The target is a DUF2489 domain-containing protein from Paraburkholderia saeva, and the sequence used here may represent just one domain of it. The site is a mix of helix and loop. The helices present a hydrophobic patch of valine, leucine, isoleucine and tryptophan along with several charged side chains, and the loops contribute an exposed tyrosine.

Target sequence: MSEEIAVPEGIKNKALWRKHCRKIHARAKDLVEGRLGIIEAARVICLLAIWTRVENEPVFQVFGAIDRETCYLPVGAVRAHWTPEALTREDVVIHASEIRWRNQAIAAAATLVEQYKWAGR

The binder is a nanobody, numbered sequentially along its chain and not by an antibody scheme.

Starting sequence: EVQLVESGGGLVQTGDSLRLSCAASGSTSDINLMAWFRQAPGKQRELVARVLINGSTDYADFAKVRFTISRDTAKQTVYLQMSSLRPEDTAVYYCAVRLEIDPYWGQGTQVTVSS

Computed backbone of the complex, before any changes:
Amino acid sequence: MSEEIAVPEGIKNKALWRKHCRKIHARAKDLVEGRLGIIEAARVICLLAIWTRVENEPVFQVFGAIDRETCYLPVGAVRAHWTPEALTREDVVIHASEIRWRNQAIAAAATLVEQYKWAGR
Amino acid sequence: EVQLVESGGGLVQTGDSLRLSCAASGSTSDINLMAWFRQAPGKQRELVARVLINGSTDYADFAKVRFTISRDTAKQTVYLQMSSLRPEDTAVYYCAVRLEIDPYWGQGTQVTVSS
């Protein structure tokens, strides 16, 4: 059972920090439940980890590794601005990355859902 | 929306240095990543270097010694300082930024390194 973690030293806006923690829980849950893709989840969770000063914890480093490998790939709404030919090429890389990372990403996200359950209430 | 303007490319000789610049304009407050990629003829586009919102950097292995990425947050501009250029560095260099999760690309600037 998770307890609220202490606000990191140097955080000036504690309400914003708590909001980011709620987003970590929500985005991790979205990934586990299939509402958010692996690459998109890695992007948002890495950013939230930086803002909440947890980017060096092992569970967040999984998302950091995914984001480093995939940071340029056209996922989400920007796909509408790509030609079908370019998307066909990039989708090969996107699919391979998602297969490679799926088990690790889901396991890390499940851990975050439990660790941040306190923020989701 | 974000617009990216790249500059600094050109024809140089082996051993020369070159500095690429990419200025971002428009709705830039949410930029959390700025990066340089390159694509040589017949090759896949590859990461050269990136800088994250917290200032941390990642470099491709070929770039670690010879290239430096830096960001001027006030100008929302990212630079790539390239030293000891070699013919194999010949490529189109692309600036990329990320607004939250959405990547945006520049048009590319050609760098040609002659023997």

The structures and effects on binding that follow are a computational model's informed guesses, and none has been measured. At the start, the binder's CDR1 touches the target's Leu47, and CDR2 reaches Ile50, Asp67 and Arg68. CDR3 stretches from the target's Glu40, Arg43 and Val44 across to Asp67 and Val78, while the binder's framework residues Phe37 and Trp105 lie against the target's Tyr72.

Relative to the starting design, Arg50Ala is predicted to bind far worse. Arg50, in CDR2, forms a salt bridge with the target's Asp67 and lies along its Arg68, despite their matching charges. Alanine has neither the reach nor the charge for this, and the model can no longer place the binder with confidence. The salt bridge is plausibly an anchor, though there is no reliable new pose to inspect.

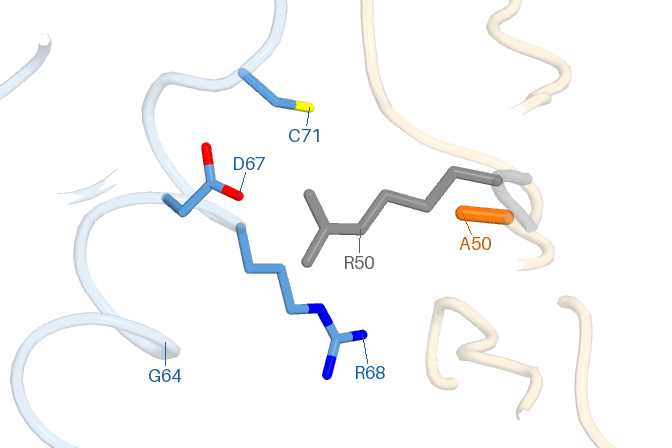
Arg50Ala near the target's Asp67, Arg68 and Cys71, with the old side chain in gray, the new one in orange and target residues in blue. Only one of the repeated predictions is pictured each time, with dashes for its possible hydrogen bonds; the discussion ignores those that don't recur across predictions.

Following Asn54Asp, the target is expected to be bound much more weakly than by the starting design. This CDR2 residue rests on the target's Ile50 in either form, but aspartate brings a negative charge close to the target's Glu55. Since the shape hardly changes, repulsion is the likely cause.

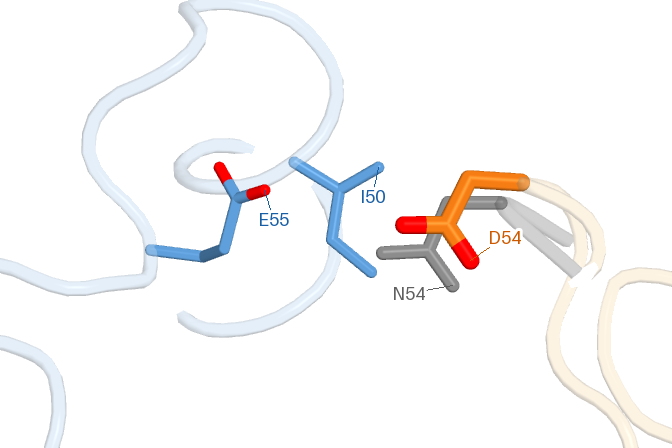
Asn54Asp with the target's Ile50 and Glu55.

Per the model, Glu100Val + Ile101His severely impairs recognition of the target. In CDR3, Glu100 only grazes the target's Leu47, and valine does little more, brushing Arg43 and Leu47. Ile101 sits against the target's Glu40, Arg43 and Val44. Histidine keeps the backbone hydrogen bond to Arg43 and the contact with Glu40, but gives up the packing against Arg43 and Val44. A polar ring probably suits that spot less than an aliphatic side chain, although the two substitutions cannot be separated.

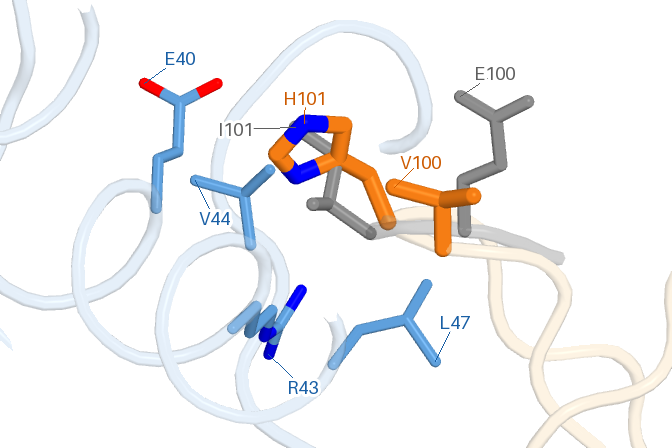
Glu100Val + Ile101His with the target's Glu40, Arg43, Val44 and Leu47.

Leu33Met + Met34Glu in CDR1 is predicted to make a better binder than the starting design. Leu33 hardly reaches the target's Cys71, whereas the longer, more flexible methionine settles against both Cys71 and Tyr72. Position 34 goes from no stable contact to a light touch on Tyr72. Elsewhere, the backbone of the binder's Tyr59 gains a hydrogen bond to the target's Arg68, the positive charge of Arg50 no longer sits close to that arginine, and Ile101 loses its contact with Glu40. Fuller coverage of the target's loop is a reasonable explanation, but the credit belongs to the pair. This becomes the best design so far, and both substitutions carry forward.

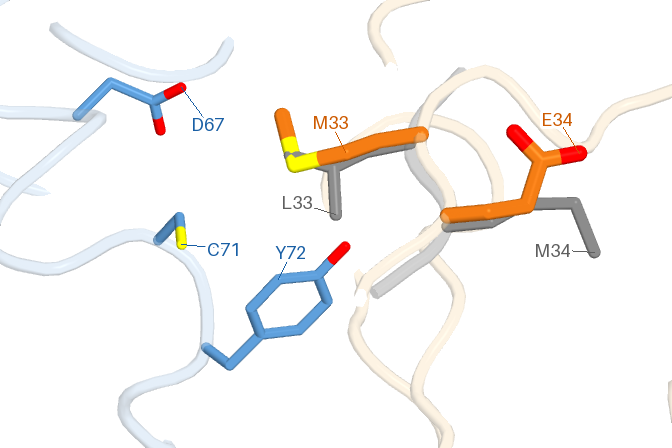
Leu33Met + Met34Glu with the target's Asp67, Cys71 and Tyr72.

Relative to the best design so far, Asp102Asn is expected to bind about the same. Both side chains at this CDR3 position lie against the target's Val78, which suggests that the negative charge adds little here. The design keeps its aspartate.

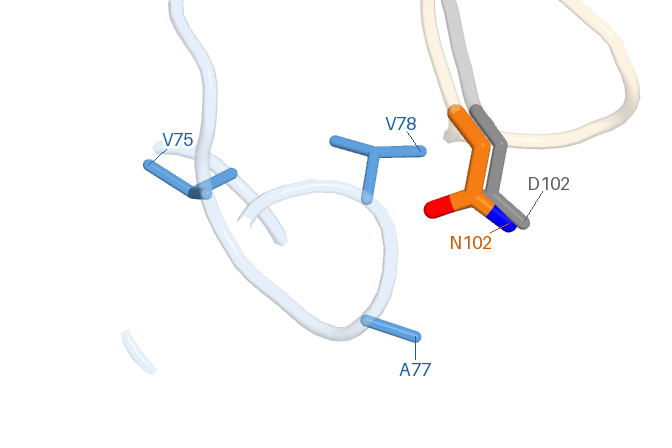
Asp102Asn with the target's Val75, Ala77 and Val78.

With Val97Leu + Glu100Met, the target is predicted to be held less well than by the best design so far. In CDR3, methionine turns the marginal contact of Glu100 into proper packing against the target's Leu47 and Trp51. However, leucine loses the faint contact Val97 has with the target's Tyr72, and the binder's Met33, Ala35 and Ala96 also come away from that ring. The gain on the hydrophobic patch may be outweighed by a poorer fit at the tyrosine, with neither substitution singled out.

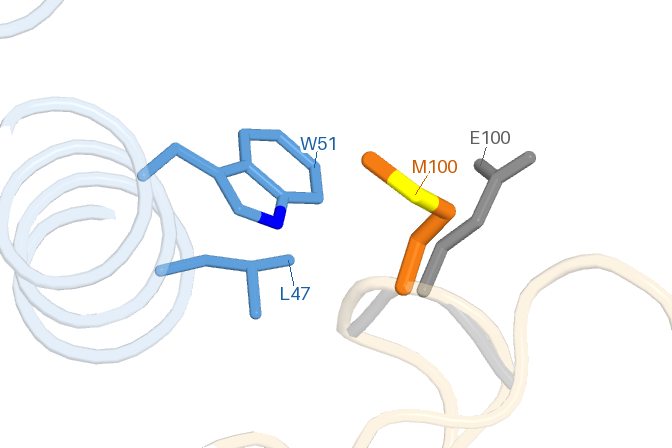
Glu100Met with the target's Leu47 and Trp51.

In the model, Asp58Leu + Val97Thr greatly weakens recognition. Asp58, in CDR2, lies against the target's Arg68, while leucine only skims it and offers no complementary charge. Threonine at 97 loses the light contact with Tyr72. The binder's Tyr59 also loses its hydrogen bond to Arg68, and Arg50 again sits close to that positive charge. Removing an acid from beside two arginines is a plausible cause, though the threonine may contribute.

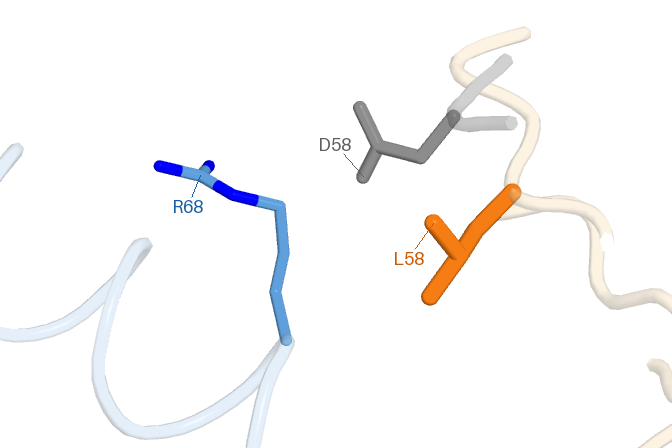
Asp58Leu with the target's Arg68.

Arg98Lys gives what is computed to be a much poorer binder than the best design so far. Arg98, in CDR3, forms a salt bridge with the target's Asp67, hydrogen-bonds to the backbone of Cys71 and lies against Arg43 despite the like charge. Lysine retains only the salt bridge. The binder's Met33, Ala35 and Ala96 leave Tyr72, and Arg50 nears Arg68, with a new contact between Pro103 and the target's Arg43 as the only added packing. Charge alone seems insufficient: the flat guanidinium group can engage several partners in a way that lysine's amine does not.

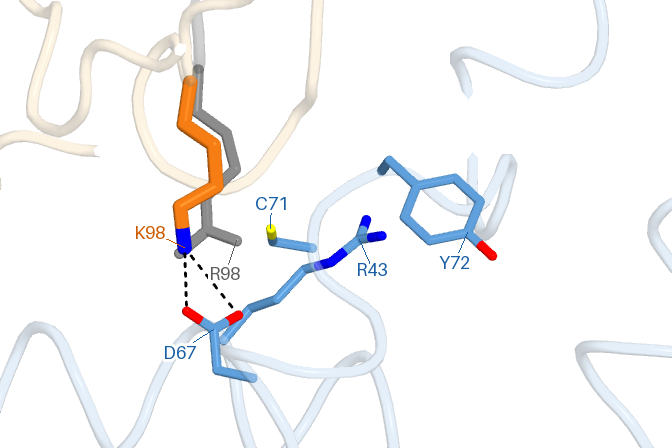
Arg98Lys with the target's Arg43, Asp67, Cys71 and Tyr72.

Compared with the best design so far, Arg50Gly + Ile101Leu is predicted to bind worse. Leucine reproduces the contacts of Ile101 with the target's Arg43 and Val44, whereas glycine abandons Asp67 and Arg68. The binder shifts, gaining contacts from Glu34 to Tyr72, Arg98 to Cys71 and Pro103 to Arg43, and losing those from Asn32 to Leu47, Met33 to Tyr72 and Asn54 to Ile50. Given the alanine result, the missing arginine is the main suspect. Why the penalty is milder here is unclear.

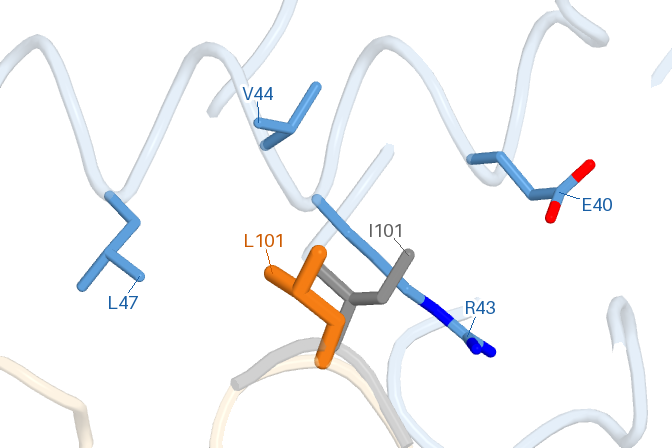
Ile101Leu with the target's Glu40, Arg43, Val44 and Leu47.

After Tyr59Asp, the target is expected to be bound about as well as by the best design so far. This CDR2 residue hydrogen-bonds to the target's Arg68 through its backbone, and aspartate does likewise, which probably explains why so different a side chain is tolerated. Tyrosine stays.

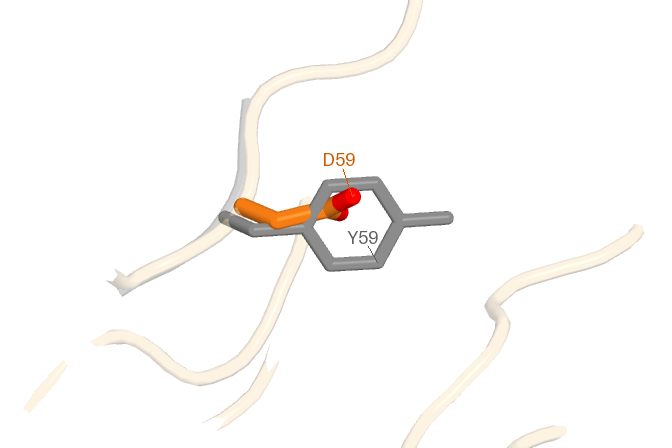
Tyr59Asp, with no target residue close enough to be drawn.

According to the model, Asn32Asp impairs recognition. Either residue at this CDR1 position touches the target's Leu47, but in the variant the binder's Ile101 loses its contact with Val44. A carboxylate is costly to desolvate against a hydrophobic side chain, which may account for the decline.

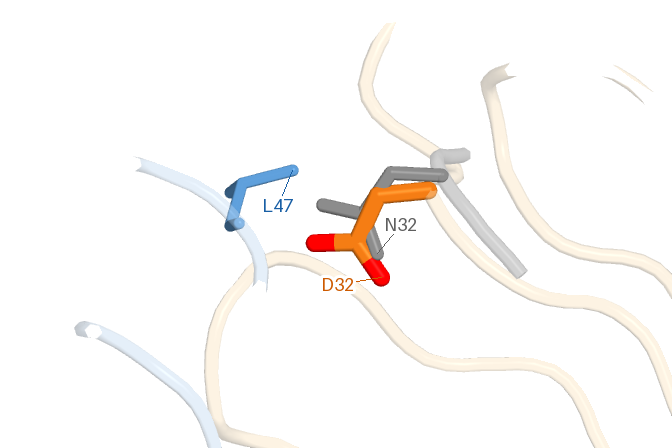
Asn32Asp with the target's Leu47.

Ala96Asp is expected to yield a poorer binder than the best design so far. Ala96, at the base of CDR3, fits against the target's Tyr72, while aspartate makes only glancing contact with Cys71 and Tyr72. The binder's Met33 and Ala35 lose the ring, and Arg98 loses its hydrogen bond to Cys71. New framework contacts, from Phe37 to Cys71 and Arg45 to Tyr72, apparently do not compensate. The space beside the tyrosine seems to suit a small, nonpolar residue.

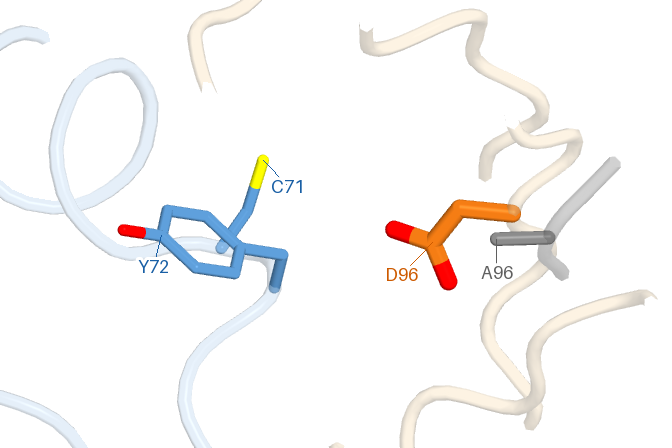
Ala96Asp with the target's Cys71 and Tyr72.

Relative to the best design so far, Asn32Ser + Leu99Asp is predicted to bind better. The smaller, still neutral serine keeps the contact with the target's Leu47, and position 99 in CDR3 has no lasting contact before or after. The binder's Ile53 now spreads onto the target's Leu47 and Trp51, perhaps because serine leaves it more room. Meanwhile, Met33 and Ala35 lose Tyr72, Tyr59 loses its hydrogen bond, and Arg50 approaches the charge of Arg68, so those changes need not be damaging in themselves. Neither substitution is tested alone, and both carry forward in the new best design so far.

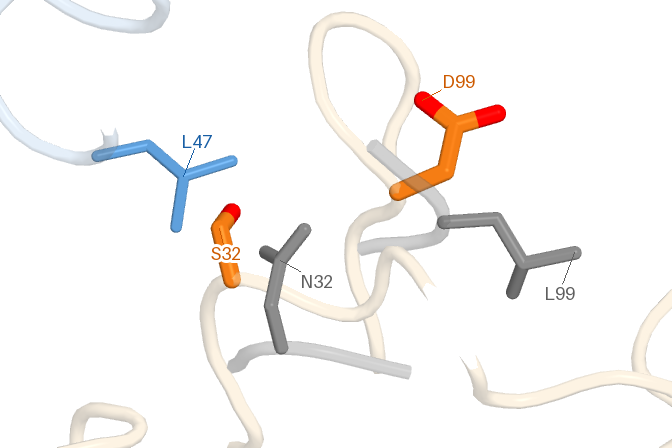
Asn32Ser + Leu99Asp with the target's Leu47.

Following Pro103Val, the target is predicted to be bound more tightly than by the best design so far. Pro103, in CDR3, merely brushes the target's Arg43, Tyr72, Leu73 and Val78, whereas valine makes solid contact with Tyr72. A branched hydrophobic side chain seems to fit the ring better, and removing proline may also free the backbone. The valine is kept, making this the best design so far.

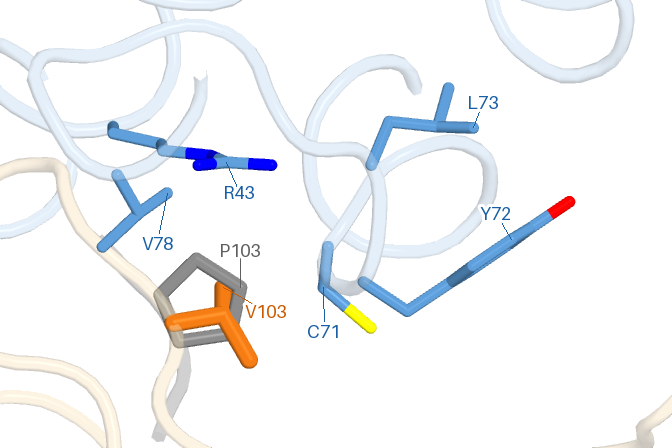
Pro103Val with the target's Arg43, Cys71, Tyr72, Leu73 and Val78.

Per the model, Arg50Asp sharply impairs recognition. Aspartate finds a salt bridge with the target's Arg68 and a hydrogen bond to Tyr72, but the bridge to Asp67 is gone. The binder's Asp58 also loses its packing against Arg68, and Asn54 loses a hydrogen bond to the target's Glu55. The new pairing appears to be a poor exchange, possibly because it competes with Asp58 for the same arginine.

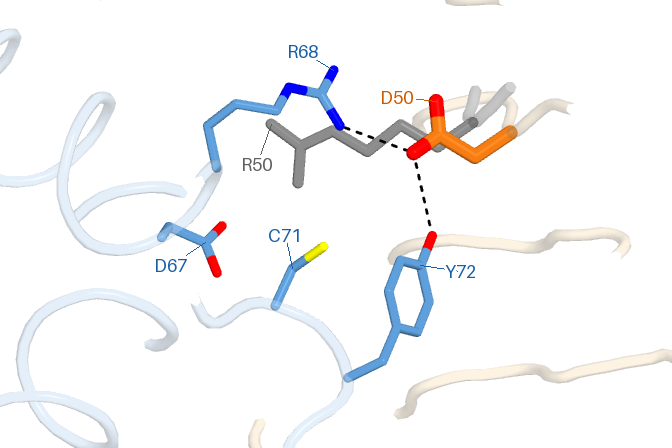
Arg50Asp with the target's Asp67, Arg68, Cys71 and Tyr72.

Arg50Lys + Asp102Lys is predicted to make a far poorer binder than the best design so far. Beforehand, Arg50 engages the target's Asp67 and Arg68, and Asp102 nestles against Gly76, Ala77 and Val78, hydrogen-bonding to the backbone of the latter two. The variant has no dependable modelled pose. Lysine may not match arginine's geometry at 50, and at 102 it cannot accept hydrogen bonds as aspartate or asparagine can. Either could be responsible.

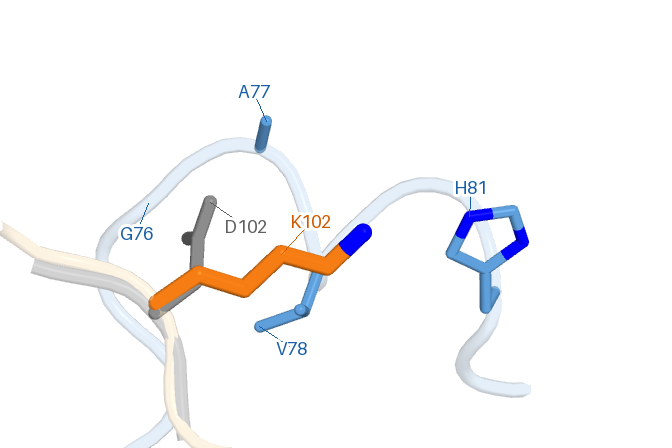
Asp102Lys, with the variant laid onto the earlier design's pose, near the target's Gly76, Ala77, Val78 and His81.

The best design overall carries Asn32Ser + Leu33Met + Met34Glu + Leu99Asp + Pro103Val. It is predicted to bind far better than the starting design, and its interface is modelled with confidence.

Final sequence: EVQLVESGGGLVQTGDSLRLSCAASGSTSDISMEAWFRQAPGKQRELVARVLINGSTDYADFAKVRFTISRDTAKQTVYLQMSSLRPEDTAVYYCAVRDEIDVYWGQGTQVTVSS

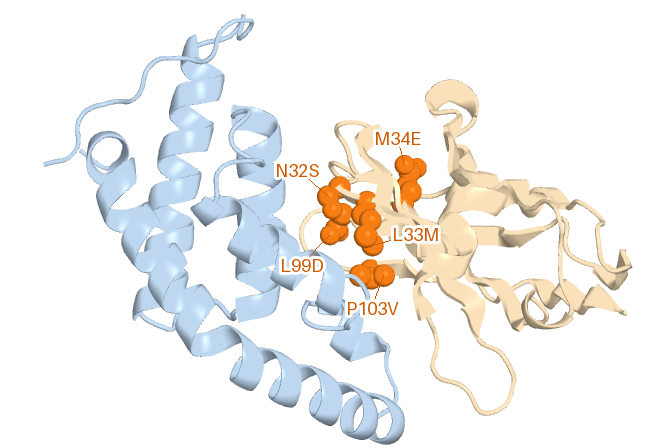
The whole final complex, with the target in pale blue, the binder in pale orange and the side chains that differ from the start as orange spheres.

For this target, the predictions favor arginines at binder positions 50 and 98, both paired with the target's Asp67, and an aspartate at 58 facing Arg68. Around the target's Cys71 and Tyr72, they favor nonpolar residues: alanine at 96, valine at 103 and methionine at 33 (tested only alongside Glu34), with Phe37 and Trp105 in the framework. On the helical patch, the favored arrangement has the binder's Ile53 over Leu47, Ile50 and Trp51, an aliphatic residue at 101 against Val44, and neutral side chains at 32 and 54. Position 102 accepts aspartate or asparagine, and the side chain at 59 seems to matter little. The predictions argue against acids at 32, 54 or 96, and against replacing either of the two arginines, even with lysine.